# Mutating a nanobody against a DUF4936 protein

The target is a DUF4936 domain-containing protein from Burkholderiales.

Target sequence: MQMSQQWFIYYRIRAEDQAEVIQAVRAFQSALCERWPGLMAQVLRRADRQSELLTLMETYEFEPDRVADDPAWSAGGLPRDIEHAALTLAPWLQSARHTEEFVPCV

Starting nanobody, numbered sequentially along the chain: QVQLVESGGGLVQAGDSLRLACAASGITGELILMGWFRQAPGKEREYIARISGANNKAYYADSVKGRYTISRDNAKNTAYLQMNSLKPEDTANYYCAAITRILVGTTPIPILYWGQGTQVTVSS

All structures here are computed models, and the binding outcomes drawn from them are predictions, not measurements.

## Design 1: A54S

With A54S, predicted binding comes out about equal to that of the starting nanobody. This CDR2 position makes no lasting contact with the target as either alanine or serine, so the added hydroxyl appears to have no partner there. The starting sequence remains the template, the best design so far and the basis for the next mutation.

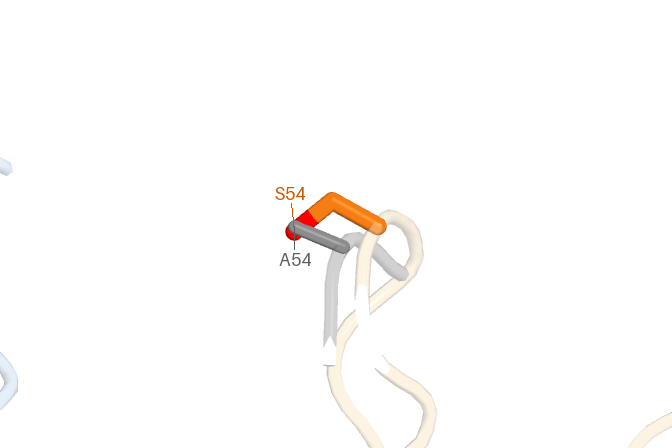
A54S, with the old side chain in gray and the new in orange; target residues, blue in these close-ups, are too distant to appear here. Each close-up shows one of several predicted models, with close polar atoms joined by dashes; the text follows the consensus of the predictions, so the two can differ.

## Design 2: G53A

What G53A does to predicted binding is strengthen it. Neither residue has a persistent target contact, so the interface offers no direct explanation. Alanine allows fewer backbone conformations than glycine and may steady CDR2. A53 enters the template.

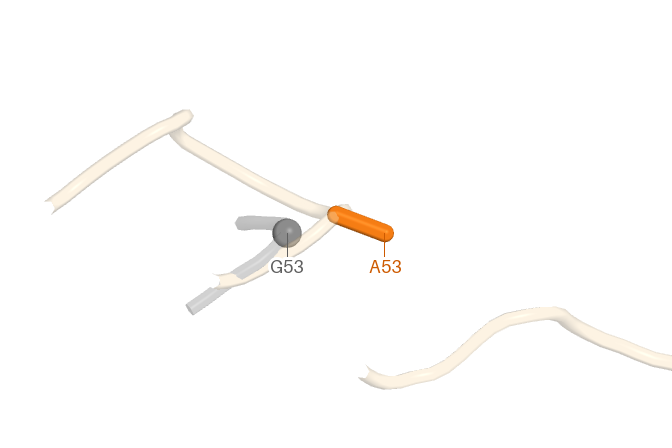
G53A, with no target residue near enough to be drawn.

## Design 3: T100V

With T100V applied, binding is expected to improve. This CDR3 residue stays off the target before and after, but its neighbors adjust. The nanobody's P108 trades packing against target Q23 for a backbone hydrogen bond to it, its R101 loses a hydrogen bond to that glutamine, and its L112 picks up target P91. Replacing a hydroxyl with a methyl may help by changing how the loop sits. V100 is kept.

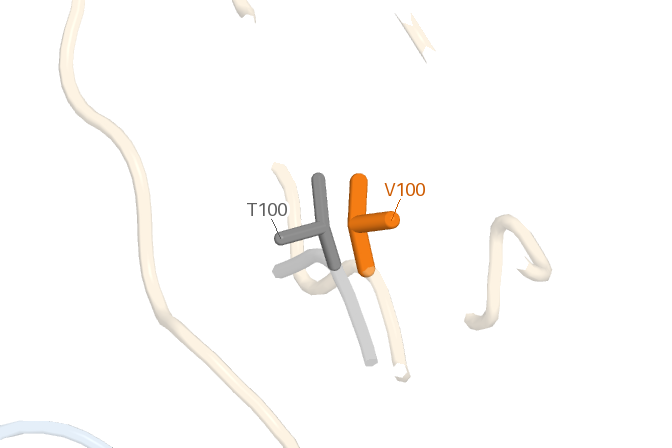
T100V, with no target residue within drawing distance.

## Design 4: I99L

With I99L, modeled binding comes out weaker than for the template. I99 in CDR3 rests against both P91 and W92 of the target, whereas leucine reaches only W92. The two side chains are equal in size and similarly hydrophobic, so the position of the branch may be what matters. The template keeps I99.

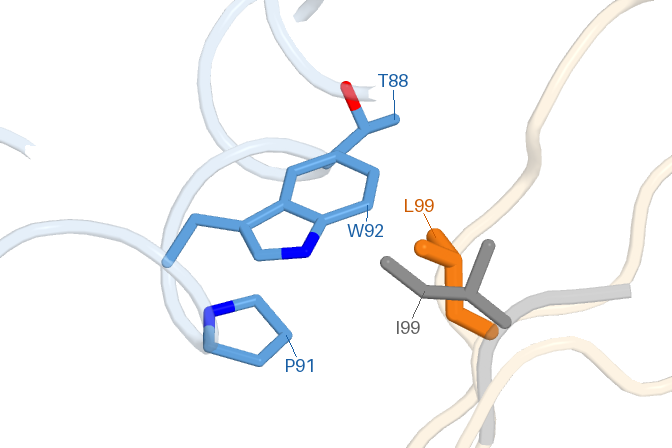
I99L beside target T88, P91 and W92.

## Design 5: P110N

The computed effect of P110N is to weaken binding. The CDR3 proline lies against target A24, while asparagine only grazes A24, T88 and W92. The nanobody's I99 gains contact with target T88, but the P108 hydrogen bond and L112 contact acquired in design 3 disappear. A small polar group probably suits this largely nonpolar spot poorly, and losing proline may loosen the loop. P110 stays.

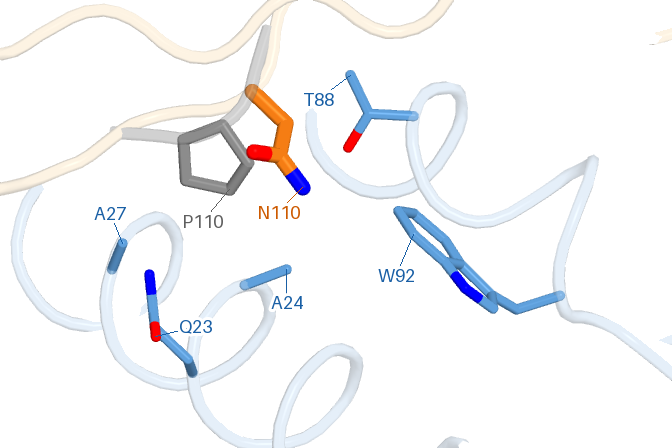
P110N with target Q23, A24, A27, T88 and W92.

## Design 6: S52N

With S52N applied, binding is predicted to be enhanced. The CDR2 serine has no regular partner on the target, and the longer asparagine just brushes target D17. An amide is a reasonable neighbor for a carboxylate, although so light a contact hardly explains the gain. N52 is carried forward.

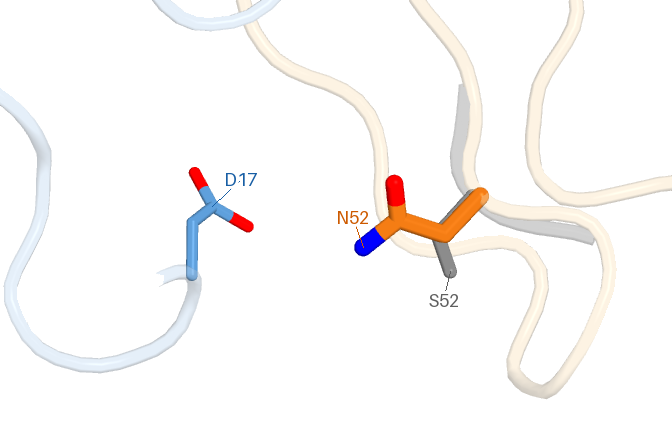
S52N near target D17.

## Design 7: R50Y

With R50Y, predicted binding comes out far weaker than for the template. R50 in CDR2 forms a salt bridge with target D17, hydrogen-bonds to the backbone of target P91 and packs against that proline, all despite the like charge of target R14 nearby. The mutant cannot be placed reliably on the target, plausibly because tyrosine supplies neither the charge nor the same hydrogen-bond geometry. R50 is retained.

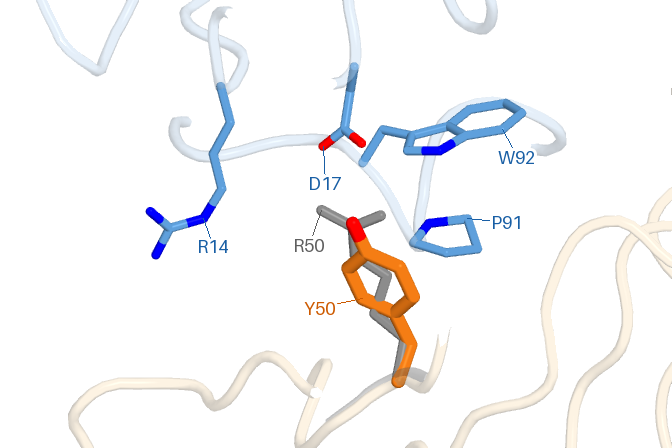
R50Y superposed on the template's pose, with target R14, D17, P91 and W92.

## Design 8: I99K

What I99K does to modeled binding is weaken it sharply. Isoleucine covers the rings of target P91 and W92, and with lysine no convincing binding mode emerges. The likely cost is burying a charge against a nonpolar surface while giving up branched packing. The template is unchanged.

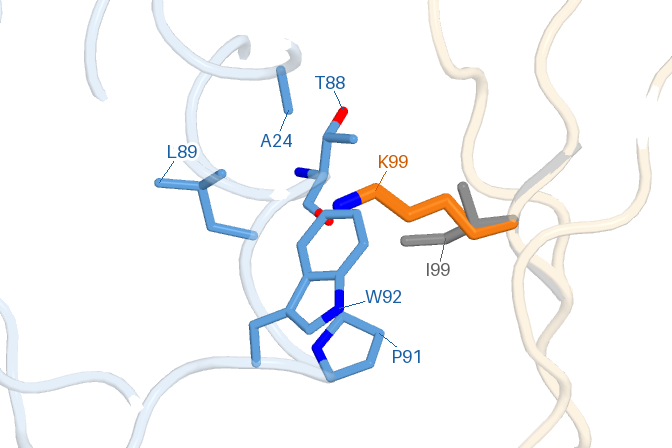
I99K laid over the template's pose, with target A24, T88, L89, P91 and W92.

## Design 9: L33W

With L33W applied, binding is expected to be greatly reduced. L33 reaches from CDR1 to the same target pair, P91 and W92, and the tryptophan mutant has no well-defined placement. Hydrophobicity alone seems insufficient here, as an indole is probably too large for the space leucine fills. L33 stays.

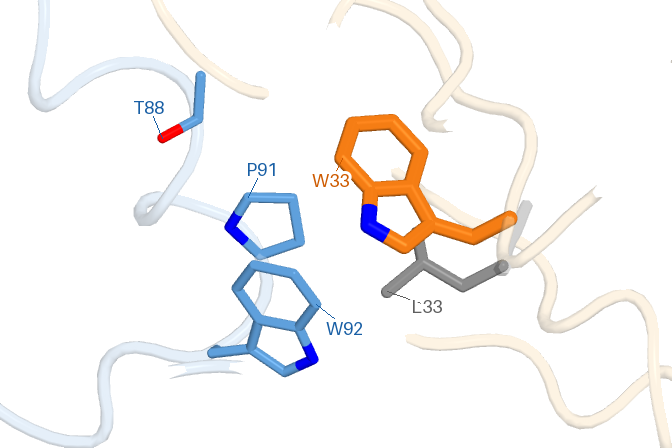
L33W next to target T88, P91 and W92.

## Design 10: I99L

With I99L, now on the template carrying N52, computed binding comes out about level. As in design 4, leucine holds on to target W92 and lets go of P91, so the contacts do not explain why the outcome differs. Leucine shows no advantage in either background, and I99 remains.

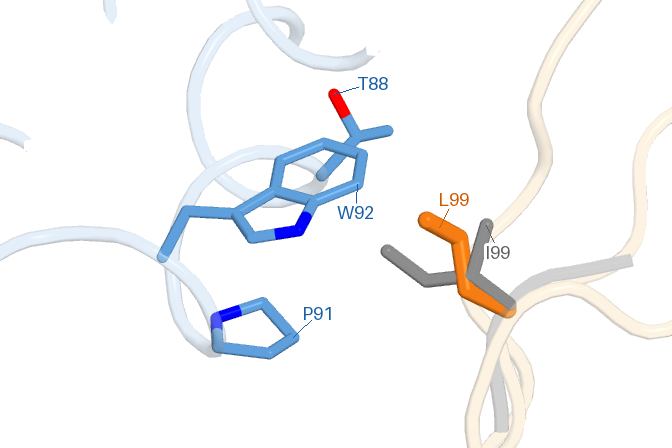
I99L with target T88, P91 and W92.

## Design 11: L112R

The predicted effect of L112R is to weaken binding severely. L112 in CDR3 sits against target T88 and P91, whereas the arginine mutant gives no dependable model of the complex. As with lysine at position 99, a long charged side chain seems ill suited to the surface around target P91. The template keeps L112.

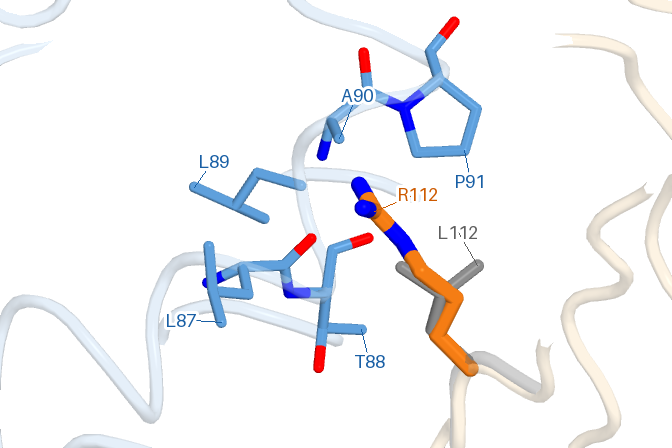
L112R superposed on the template's pose, with target L87, T88, L89, A90 and P91.

## Design 12: L33R/Y59R

With L33R/Y59R applied, modeled binding falls steeply. In the template, L33 contacts target P91 and W92, while Y59 in CDR2 lies against target R14 and E16 and hydrogen-bonds to the glutamate. The mutant's position is too uncertain to read contacts from. One arginine would bring charge to a nonpolar patch and the other could repel target R14, so either might be responsible. Neither is adopted.

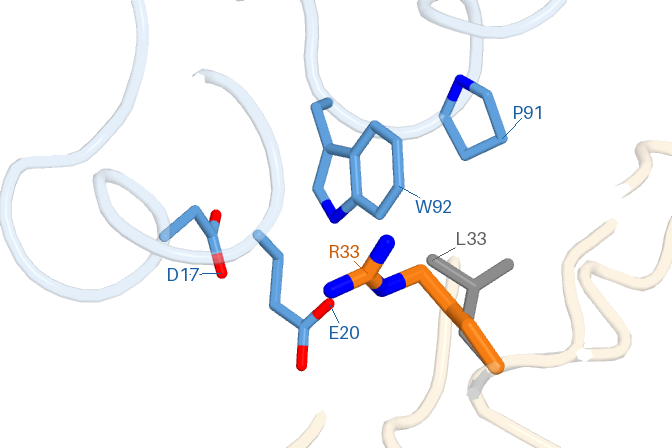
L33R laid over the template's pose, with target D17, E20, P91 and W92.

## Design 13: Y59F/P110W

With Y59F/P110W, predicted binding comes out stronger than for the template. F59 preserves the packing against target R14 and E16 but gives up the hydrogen bond. Where proline touched only target A24, W110 spreads across Q23, A24 and A27 of that helix and hydrogen-bonds to its E20. The nanobody's I32 also meets target E20, while its P108 loses the backbone bond to target Q23.

The small alanines plausibly leave a shallow surface for a broad indole, though this design alone cannot divide the credit. Both mutations enter the template.

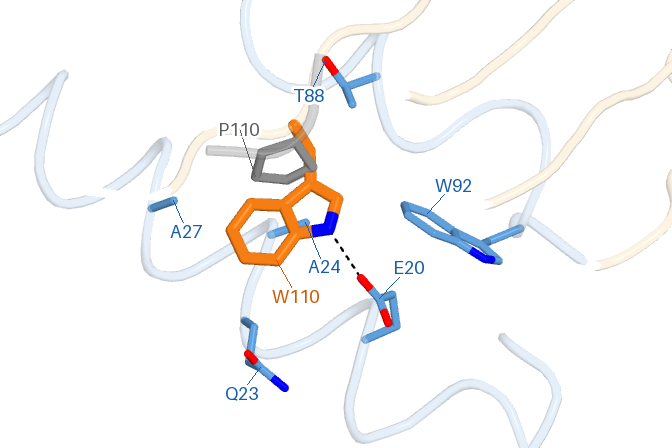
P110W with target E20, Q23, A24, A27, T88 and W92.

## Design 14: L33I/L112G

What L33I/L112G does to computed binding is weaken it greatly. I33 still contacts target P91 and W92, but G112 replaces leucine's packing against target T88 and P91 with just a backbone hydrogen bond to T88. The nanobody's R50 also loses its bond to the target P91 backbone.

New packing, from its W110 to target E20 and W92 and from its W114 to target A90, does not compensate. Removal of the L112 side chain is a plausible cause, but the mutations are not tested separately. Both are discarded.

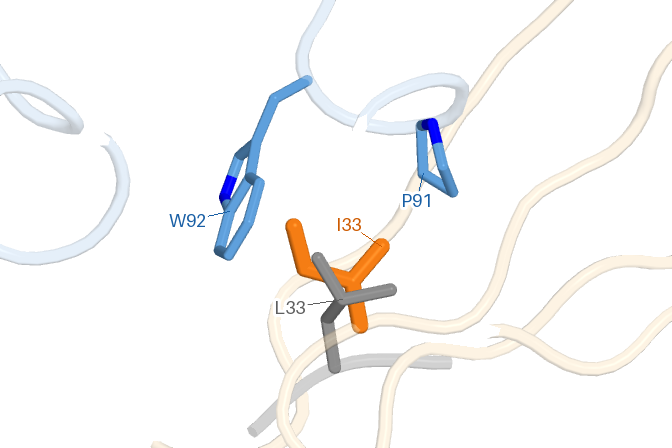
L33I beside target P91 and W92.

## Design 15: R50F/W110L

With R50F/W110L applied, binding is expected to be much poorer. No trustworthy complex emerges, so the explanation rests on the template's contacts. Phenylalanine cannot reproduce the bonds from R50 to target D17 and the P91 backbone, and leucine cannot replace the bond from W110 to target E20. The result echoes R50Y, although W110L may contribute too. The template stands.

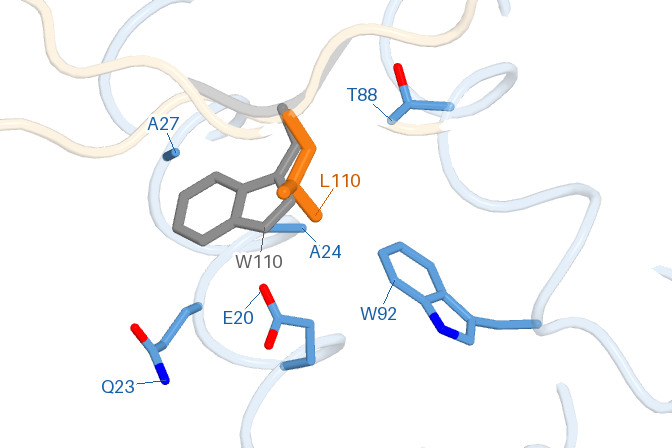
W110L superposed on the template's pose, with target E20, Q23, A24, A27, T88 and W92.

## Design 16: F59Y

With F59Y, modeled binding comes out about equal to the template's. Both rings lie against target R14 and E16, and tyrosine restores the hydrogen bond to E16 without evident benefit, perhaps because water competes for it. This reversion also points to P110W as the source of the gain in design 13. F59 stays.

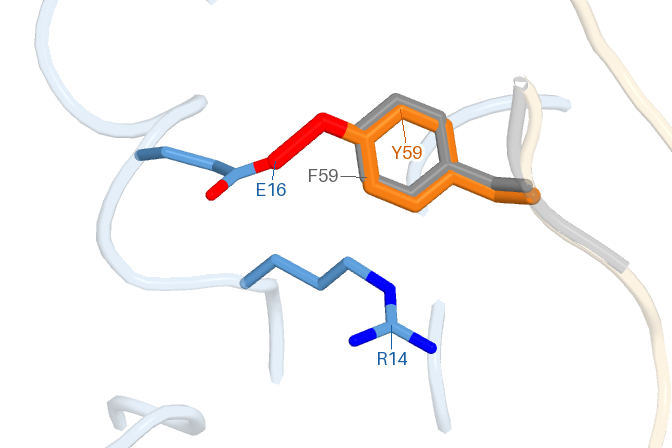
F59Y beside target R14 and E16.

## Design 17: L33Q/L112M

The predicted effect of L33Q/L112M is a large loss of binding. Both template leucines touch target P91, with L33 also meeting target W92 and L112 target T88, whereas the mutant finds no secure placement. Glutamine adds polarity and methionine exchanges a branched shape for a flexible one; either could disturb this packing. Both leucines are kept.

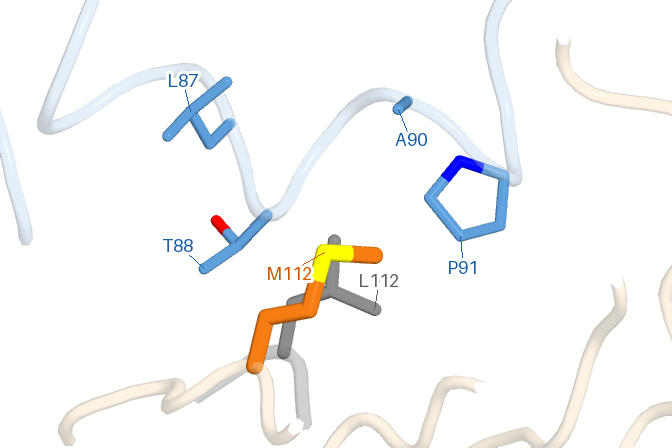
L112M with target L87, T88, A90 and P91.

## Design 18: L33N/W110H

With L33N/W110H applied, computed binding is greatly reduced. N33 only skims target P91 and W92, where leucine packed. H110 keeps the hydrogen bond to target E20 and the contacts with Q23 and A24, but exchanges A27 for W92, and the nanobody's P108 returns to target Q23. Since histidine preserves much of tryptophan's role, suspicion falls on L33N, though the pair leaves that unproven. Neither mutation is carried forward.

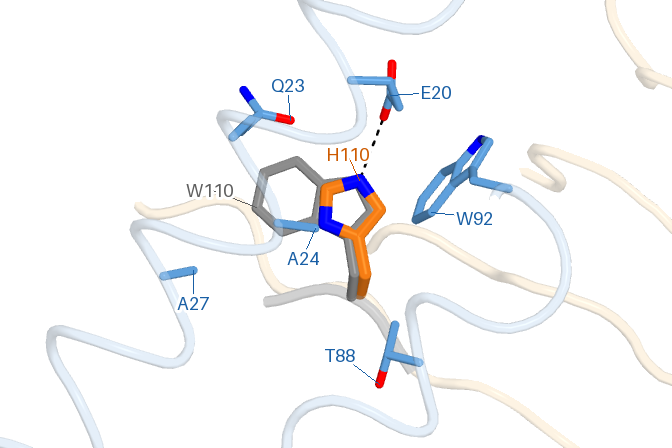
W110H with target E20, Q23, A24, A27, T88 and W92.

## The final design and what the target wants

The best overall is design 13, carrying S52N/G53A/Y59F/T100V/P110W. It is predicted to bind far better than the starting nanobody, and its interface is modeled with confidence.

Final sequence: QVQLVESGGGLVQAGDSLRLACAASGITGELILMGWFRQAPGKEREYIARINAANNKAFYADSVKGRYTISRDNAKNTAYLQMNSLKPEDTANYYCAAIVRILVGTTPIWILYWGQGTQVTVSS

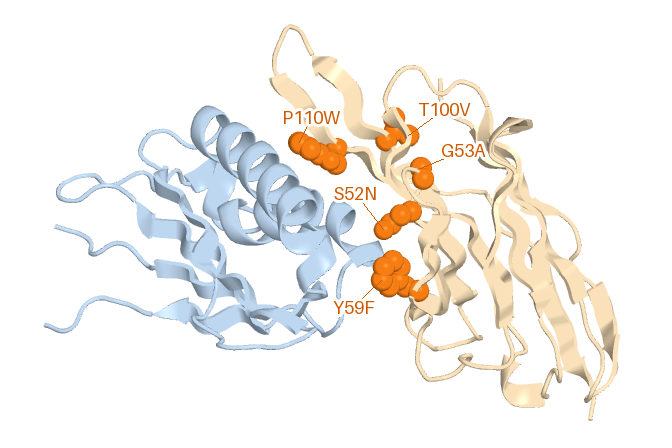
The final complex, with the target in pale blue, the nanobody in pale orange and side chains that differ from the start as orange spheres.

The predictions favor a close-fitting hydrophobic cluster around target P91 and W92. The nanobody supplies it with branched aliphatic side chains at L33, I99 and L112, joined by the unmutated framework residue F37 against target A90 and P91. Next to this cluster they favor arginine at nanobody position 50, linking target D17 to the P91 backbone.

On the target helix bearing E20, Q23, A24 and A27, the models prefer a broad aromatic that can donate a hydrogen bond, as the nanobody's W110 does. Its position 59 takes either phenylalanine or tyrosine against target R14 and E16, and its K57, never varied, forms a salt bridge with that glutamate. Nanobody residues N52, A53 and V100 are also favored despite little or no direct contact, possibly because they shape the loops.

The predictions argue against charge at nanobody positions 99 and 112, excess bulk at 33, an aromatic in place of R50 and asparagine at 110. Polar or charged residues at 33 and glycine at 112 also look best avoided, although that evidence comes only from paired mutations.